# A minibinder for a DksA/TraR zinc finger protein

The target was a zinc finger DksA/TraR C4-type domain-containing protein from Acidimicrobiia.

Target sequence: MSALTVAKHRSNLEKLRAETEEGITALEVSYDELDPEEVASDVGAGEDEGGSEGDLTRFERDRIRARIGEERAFLELIDAAMERTKTKKWKNCTRCGEPIGDARLEALPATDLCVTCKANRGAW

Starting binder: SLLRELQDKFRRYIANVGGPGTAALLHSAAEKAFEISHEVGLKEAEDSFKEPLVSAPEKKKEIIAKQFKETIAELKKIESQ

Predicted starting complex, target first:
């Protein structure tokens, strides 16, 4: 197995970014399809005989918004990793400076910490 | 425990299977698996002087690593369907 090159690593990050963006777009479509003002027709202030379908729709929309937020935060991590590839230290832990490891970078392209620093969770 | 945290992330992923937007979940699950591998290895190193049964901790580490590999492989199959 050959060593991880910066070109391969950037390619991995670009692929991960594209997959993340596609996921966000699809989540946004799902969110818009659940718009209670345009989709729910009979859930005004009152309740129908079948229960509160408007409440379930609002709950599902809120859940999707939270997932979009998580995926957007992940995009920021990916972009930060892309910026690190512009330096000679892109394979090094930003906390301790030790190598992150090729296998770890291949599995976790967006990581900026070696496993030791990550396991310590920002230990002081 | 770290294994329970991985199982919780895996459960969240399965609850969303068939839906989009799972890249962060998979990345987080893989990261937790690396933490589990690190934790088990450090514990085994610390226990190496106590008895000739050091191989038993190695089998536990192997079992956990195998469970993780199977979990990630299953997640990738579901996502690629």
């Amino acid at each position: 197995m050959s060593a991880l090159t910066v070109a391969k690593h950037r390619s991995n990050l670009e692929k991960l970014r594209a997959e993340t963006e596609e996921g966000i777009t699809a989540l946004e479509v799902s969110y818009d399809e659940l718009d209670p003002e345009e989709v729910a027709s009979d859930v005004g202030a009152g309740e129908d005989e079948g229960g509160s379908e408007g409440d379930l729709t609002r709950f599902e929309r809120d859940r999707i918004r939270a997932r979009i937020g998580e995926e957007r935060a992940f995009l920021e991590l990916i972009d930060a990793a892309m910026e690190r590839t512009k330096t000679k230290k892109w394979k090094n832990c930003t906390r301790c400076g030790e190598p992150i490891g090729d296998a770890r970078l291949e599995a976790l392209p967006a990581t900026d910490l070696c496993v030791t620093c990550k396991a310590n969770r920002g230990a002081w | 425990s770290l294994l329970r945290e991985l199982q919780d992330k895996f459960r969240r992923y399965i609850a969303n299977v068939g839906g989009p937007g799972t890249a962060a979940l998979l990345h987080s699950a893989a990261e937790k698996a690396f933490e589990i591998s690190h934790e088990v290895g450090l514990k085994e190193a610390e226990d190496s002087f106590k008895e000739p049964l050091v191989s038993a901790p190695e089998k536990k580490k192997e079992i956990i690593a195998k469970q993780f590999k199977e979990t990630i492989a299953e997640l990738k199959k579901i996502e690629s369907q």

Every structure and binding outcome described here was computed, and none was measured.

## Helix 2 and the loop before it

The first mutant changed Glu31 to Leu in the binder's helix 2. The starting binder had no reliable placement on the target, so the contacts of its residues were unknown. The substitution was predicted to be deleterious. It traded a charge for a hydrophobic side chain without settling the placement, and the starting sequence remained the working design.

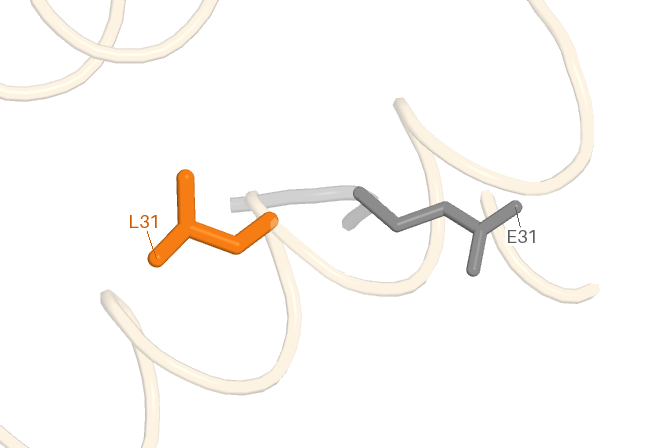
Binder Glu31 to Leu is shown with the old binder overlaid on the new pose, the old side chain gray and the new one orange; target residues, blue in close-ups, are too distant to appear. Only one of the repeated predictions is pictured each time, with dashes for its possible hydrogen bonds; a bond that most other predictions lack is treated as absent in the text.

One turn earlier, His27 to Lys replaced a ring of unknown contacts with a flexible, positively charged chain. This was a predicted loss. The mutant's position was also uncertain, leaving no contact to explain the result.

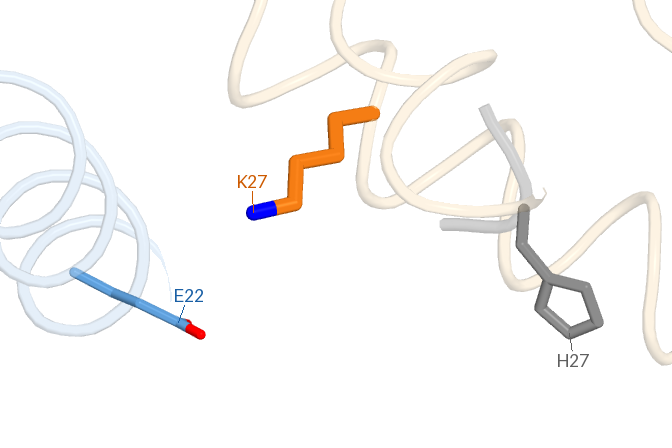
Binder His27 to Lys appears with target Glu22, the old binder overlaid on the new pose.

Ala23 to Gly removed a methyl group, also without a known partner, from helix 2. The mutant was less likely to bind, by the model, and gained no clear placement. Glycine makes the backbone more flexible and may have weakened the helix.

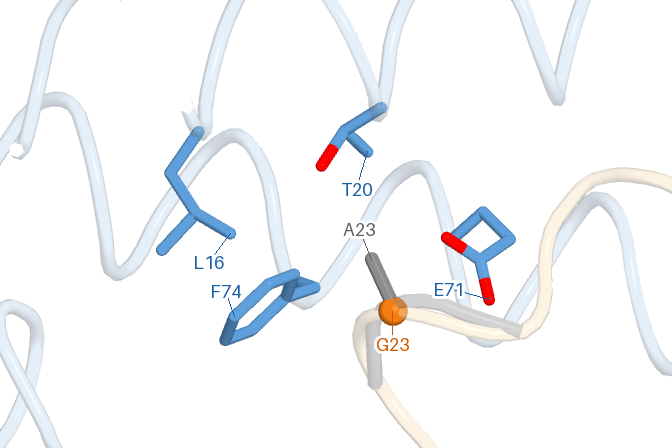
Binder Ala23 to Gly is shown with target Leu16, Thr20, Glu71 and Phe74.

The next mutant combined Thr22 to His with His38 to Leu, at two helix 2 sites with unassigned contacts. It was inferior by the score. The complex stayed ill defined, and the effects of the two substitutions could not be separated.

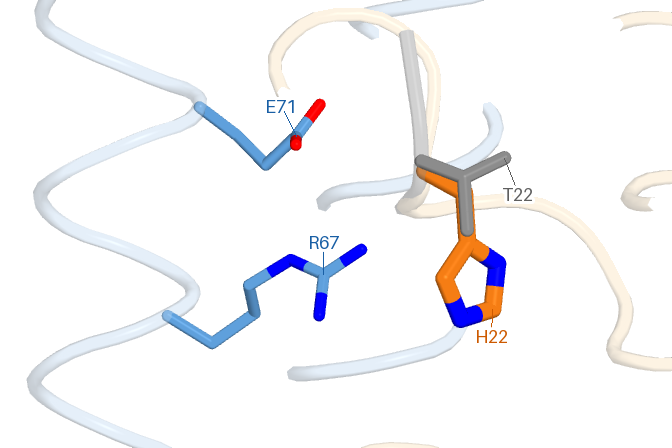
Binder Thr22 to His is shown with target Arg67 and Glu71.

Glu31 to His returned to the first position, its partners still unknown, with a polar and mostly uncharged ring. It was predicted to be damaging, and no dependable pose emerged. Polarity alone apparently could not stand in for the glutamate.

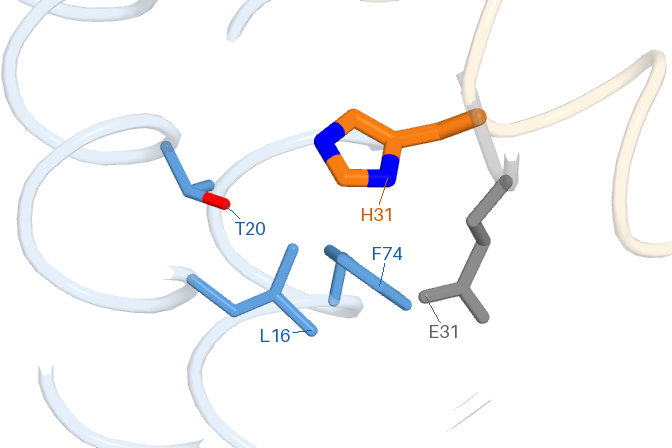
Binder Glu31 to His appears with target Leu16, Thr20 and Phe74, the old binder overlaid on the new pose.

His38 to Tyr exchanged a ring with no established contacts for a larger one that could still form hydrogen bonds. The result was a predicted loss, which the uncertain structure could not explain.

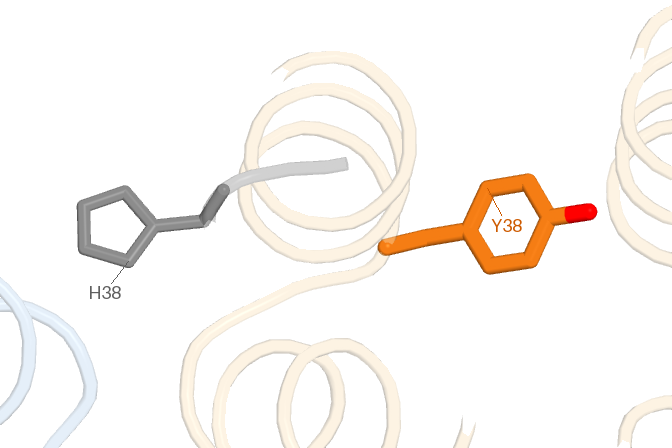
Binder His38 to Tyr is shown with the old binder overlaid on the new pose and no target residue in range.

Glu31 to Lys reversed the charge of the still unplaced glutamate. It was predicted to be deleterious, again without a trustworthy pose. Leucine, histidine and lysine had all removed the negative charge, which suggested that the acid itself was useful.

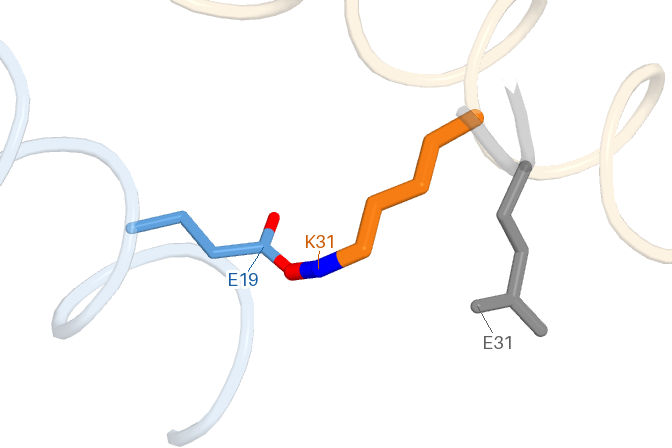
Binder Glu31 to Lys appears with target Glu19, the old binder overlaid on the new pose.

His38 to Met put a flexible, nonpolar chain in place of the histidine, whose surroundings remained unknown. The mutant was inferior by the score and could not be placed reliably. As with tyrosine, no structural reason was evident.

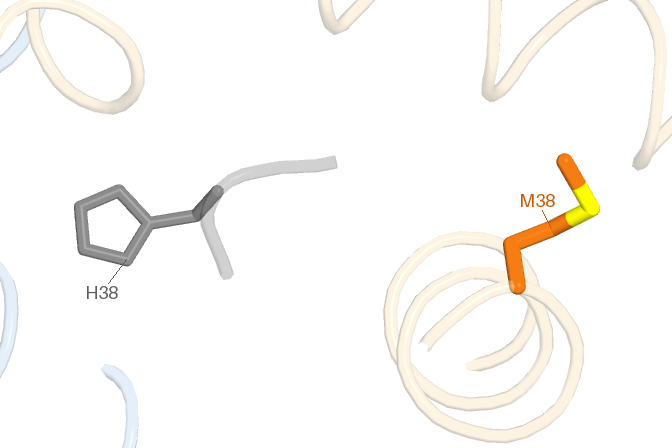
Binder His38 to Met is shown with the old binder overlaid on the new pose and no target residue nearby.

In the loop before helix 2, Pro20 to Val replaced a rigid residue of undetermined contacts with a branched one of similar size. The substitution was predicted to be neutral, and the placement stayed unresolved. Proline's constraint seemed to matter little in this background, and the working design was left unchanged.

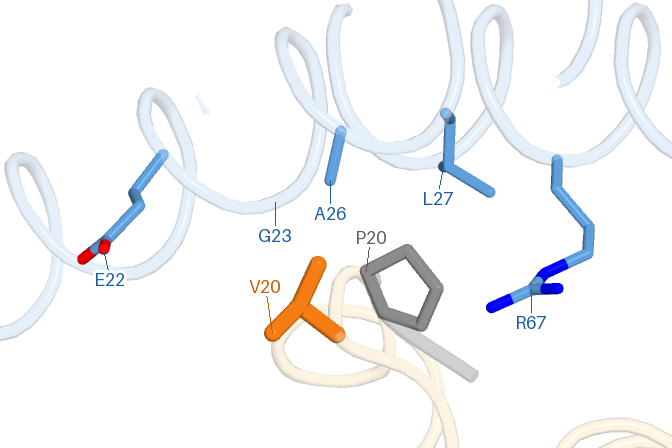
Binder Pro20 to Val is shown with target Glu22, Gly23, Ala26, Leu27 and Arg67.

## Helices 2 and 3

Glu39 to Lys reversed a charge farther along helix 2, where the glutamate had no assignable partner. It brought a large predicted gain and became the working design. The binder now had a well-defined pose, in which Lys39 rested against target Ala119 and formed a hydrogen bond to its backbone.

Lysine can donate a hydrogen bond to a backbone carbonyl, which a charged glutamate cannot do. Its positive charge may also have suited a target that is acidic overall. Both are plausible contributions, although one new contact need not account for so large a change.

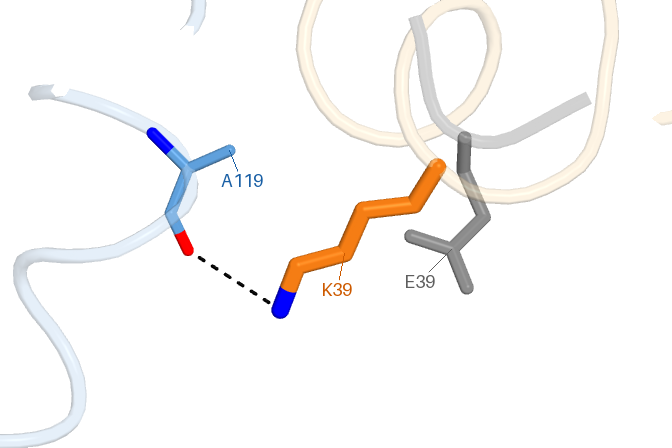
Binder Glu39 to Lys is shown with target Ala119.

In helix 3, Lys50 to Tyr altered a residue that made no lasting contact with the target. The mutant was far less likely to bind, by the model. Tyrosine found no steady partner either, and elsewhere binder Glu74 no longer lay close to the similarly charged target Glu106. Losing a repulsion would not explain the outcome, so the cause may have lain within the binder's own fold. Lys50 was kept.

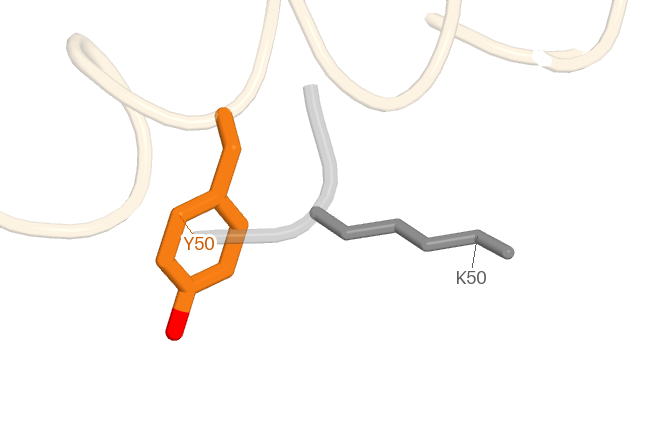
Binder Lys50 to Tyr is shown with the old binder overlaid on the new pose and no target residue close by.

His27 to Glu and Lys32 to Gly were made together in helix 2. In the working design, His27 nestled against target Phe74, Leu108 and Ala110, while Lys32 had no consistent target partner. The pair was predicted to be severely damaging, and the defined pose disappeared. A carboxylate is costly to bury against nonpolar residues, and a glycine in mid-helix can loosen the structure. Either or both could have been responsible, and neither was retained.

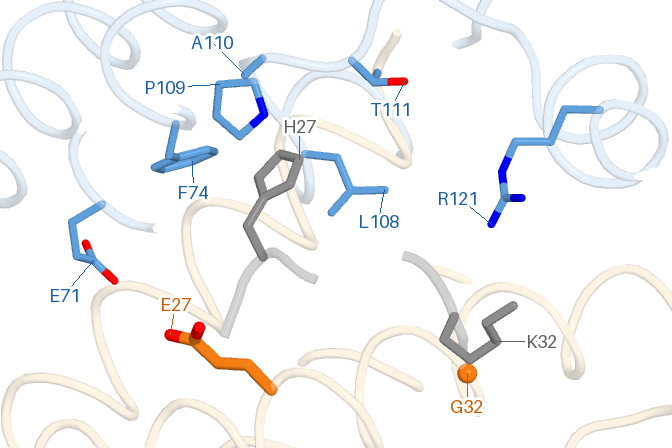
The binder with His27 to Glu and Lys32 to Gly is overlaid on the earlier pose, with target residues including Phe74, Leu108, Pro109 and Ala110.

## Helices 4 and 2, around target Arg104 and Ala107

Another mutant paired Glu74 to Gln with Ile78 to Thr in helix 4. Binder Glu74 touched target Ala107 but sat near the negative charge of target Glu106, and binder Ile78 lay against target Ala103 and Arg104. The combination was predicted to be beneficial, and both substitutions entered the working design.

Gln74 preserved the Ala107 contact, whereas the smaller Thr78 only grazed Ala103 and Arg104. Binder Lys77 also gained a salt bridge to target Glu106. Glutamine has nearly the shape of glutamate without the charge, so relief of repulsion was a reasonable explanation. Neither substitution was tested alone, however, so the gain could be assigned only to the pair.

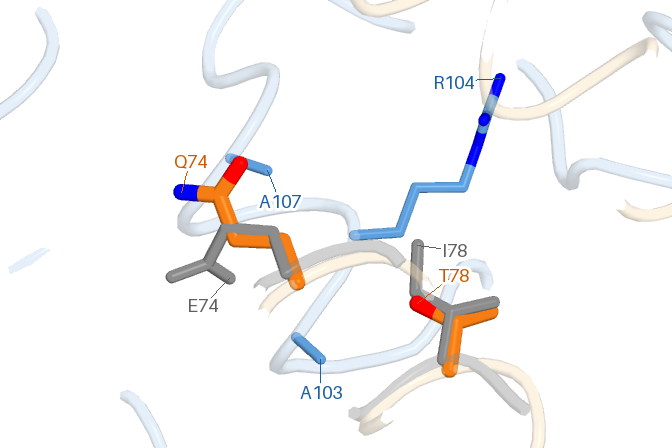
Binder Glu74 to Gln and Ile78 to Thr are shown with target Ala103, Arg104 and Ala107.

Ser37 to Leu enlarged a helix 2 residue that did not consistently touch the target. The outcome was a large predicted loss, and serine stayed. Leucine made no stable target contact either, so the interface offered no direct explanation. Its bulk may have disturbed the way the binder's helices fitted together.

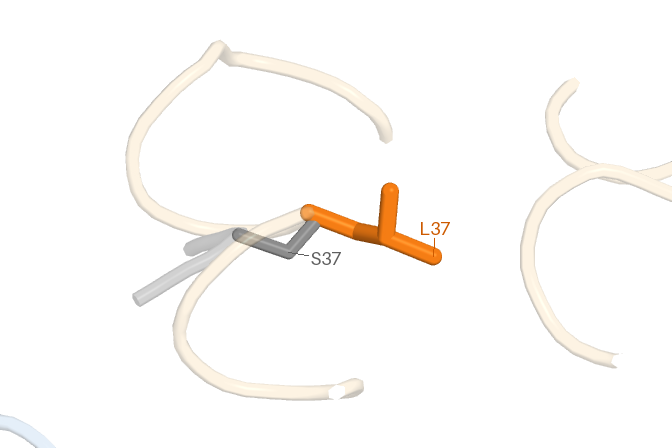
Binder Ser37 to Leu is shown with no target residue near enough to draw.

His27 to Asn and Phe34 to Glu replaced two rings on the same face of helix 2. His27 contacted target Phe74, Leu108 and Ala110, with a hydrogen bond to the Ala110 backbone, and Phe34 covered target Arg104, Ala107 and Leu108. The mutant was far inferior by the score and was set aside.

It no longer had a reliable pose. Asparagine can form hydrogen bonds, and glutamate might in principle have paired with Arg104, but neither offers a ring's broad surface. Lost packing around target Leu108 was a likely cause, though the share of each substitution was unknown.

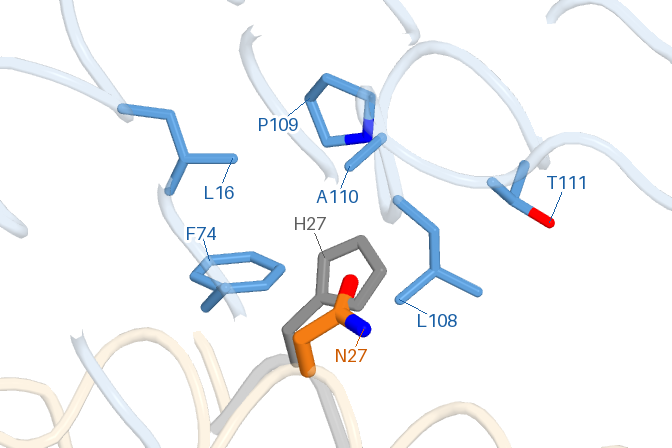
Binder His27 to Asn is shown with target Leu16, Phe74, Leu108, Pro109, Ala110 and Thr111.

## Outlying positions and the edge near target Arg67

Pro52 to Ala changed a helix 3 residue with no persistent target contact. It was predicted to be advantageous and joined the working design. Ala52 did not engage the target either, and some contacts elsewhere were lost: binder Asn16 against target Arg67, the backbone hydrogen bond from binder Pro20 to that arginine, and the salt bridge from binder Lys77 to target Glu106.

These changes did not explain the gain. Proline lacks the backbone amide hydrogen that helices use for hydrogen bonding, while alanine favors helices, so a more regular helix 3 may have been the reason.

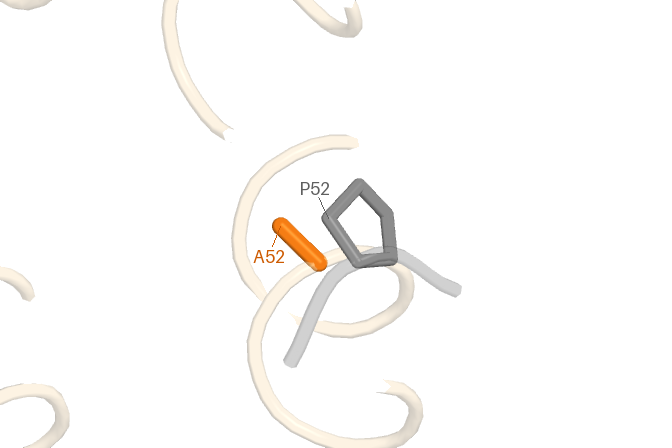
Binder Pro52 to Ala is shown with no target residue in range.

Glu70 to Lys reversed the charge of a helix 4 residue that lacked a regular partner on the target. It was predicted to be tolerated, without a clear gain, and was not carried forward. Lys70 found no partner either. The contrast with position 39 suggested that the location of a new lysine mattered more than the added positive charge.

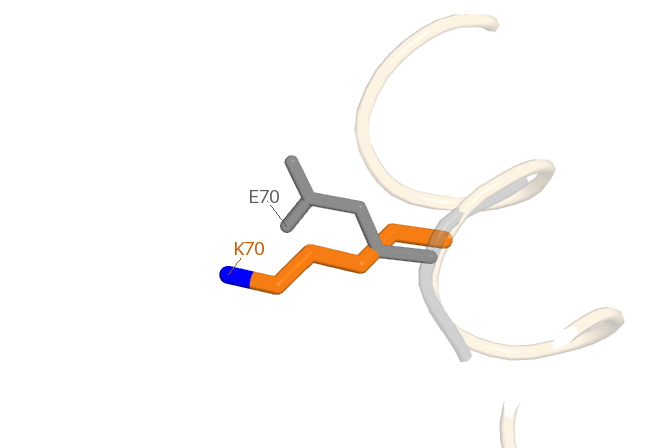
Binder Glu70 to Lys is shown with no target residue nearby.

Leu25 to Ile moved the branch point of a helix 2 side chain that leaned on target Arg67. The substitution was predicted to be neutral, and leucine was kept. Ile25 only brushed target Arg67 and Glu71, while binder Asn16 and the Pro20 backbone regained their contacts with Arg67. Those changes may have offset one another.

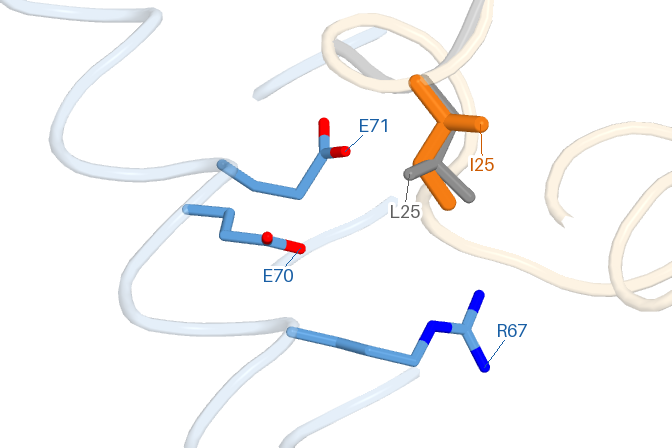
Binder Leu25 to Ile is shown with target Arg67, Glu70 and Glu71.

## The interface as a whole

The best design carried Glu39 to Lys, Pro52 to Ala, Glu74 to Gln and Ile78 to Thr. It was far superior to the starting binder by the score, and its interface was predicted with confidence.

Final binder: SLLRELQDKFRRYIANVGGPGTAALLHSAAEKAFEISHKVGLKEAEDSFKEALVSAPEKKKEIIAKQFKETIAQLKKTESQ

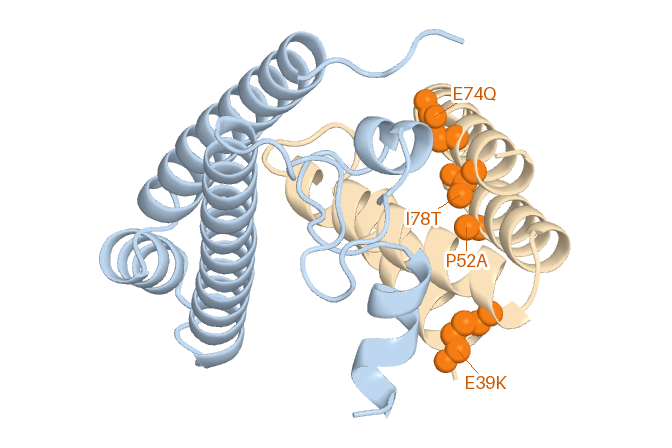
The whole final complex is shown with the target pale blue, the binder pale orange and the side chains that differ from the start as orange spheres.

Helix 2 supplied most of the modelled interface. Binder Ala23, Ala24 and His27 gathered around target Phe74, while His27, Glu31 and Phe34 met target Leu108. Binder Glu31 also formed salt bridges with target Arg104 and Lys118 and a hydrogen bond with target Thr111, and binder His38 lay against target Val115 and Thr116. These contacts offered possible reasons for the early losses at positions 23, 27, 31 and 38, although those mutants were made before a reliable pose existed. Outside that helix, binder Arg12 paired with target Glu70.

Against this target, the predictions favor a helix with alanine at 23, rings at 27 and 34 for the nonpolar patch, and an acid at 31 between the target's positive charges. They also favor histidine at 38 and a lysine at 39 within reach of target Ala119. On helix 4 they prefer uncharged Gln74 together with Thr78, a preference that, like the one for Phe34, rests on paired substitutions. Away from the interface they favor alanine over proline at 52, serine over leucine at 37 and lysine over tyrosine at 50. They argue against glycine within helix 2, charged replacements facing target Phe74 and Leu108, and removal of the negative charge at binder position 31.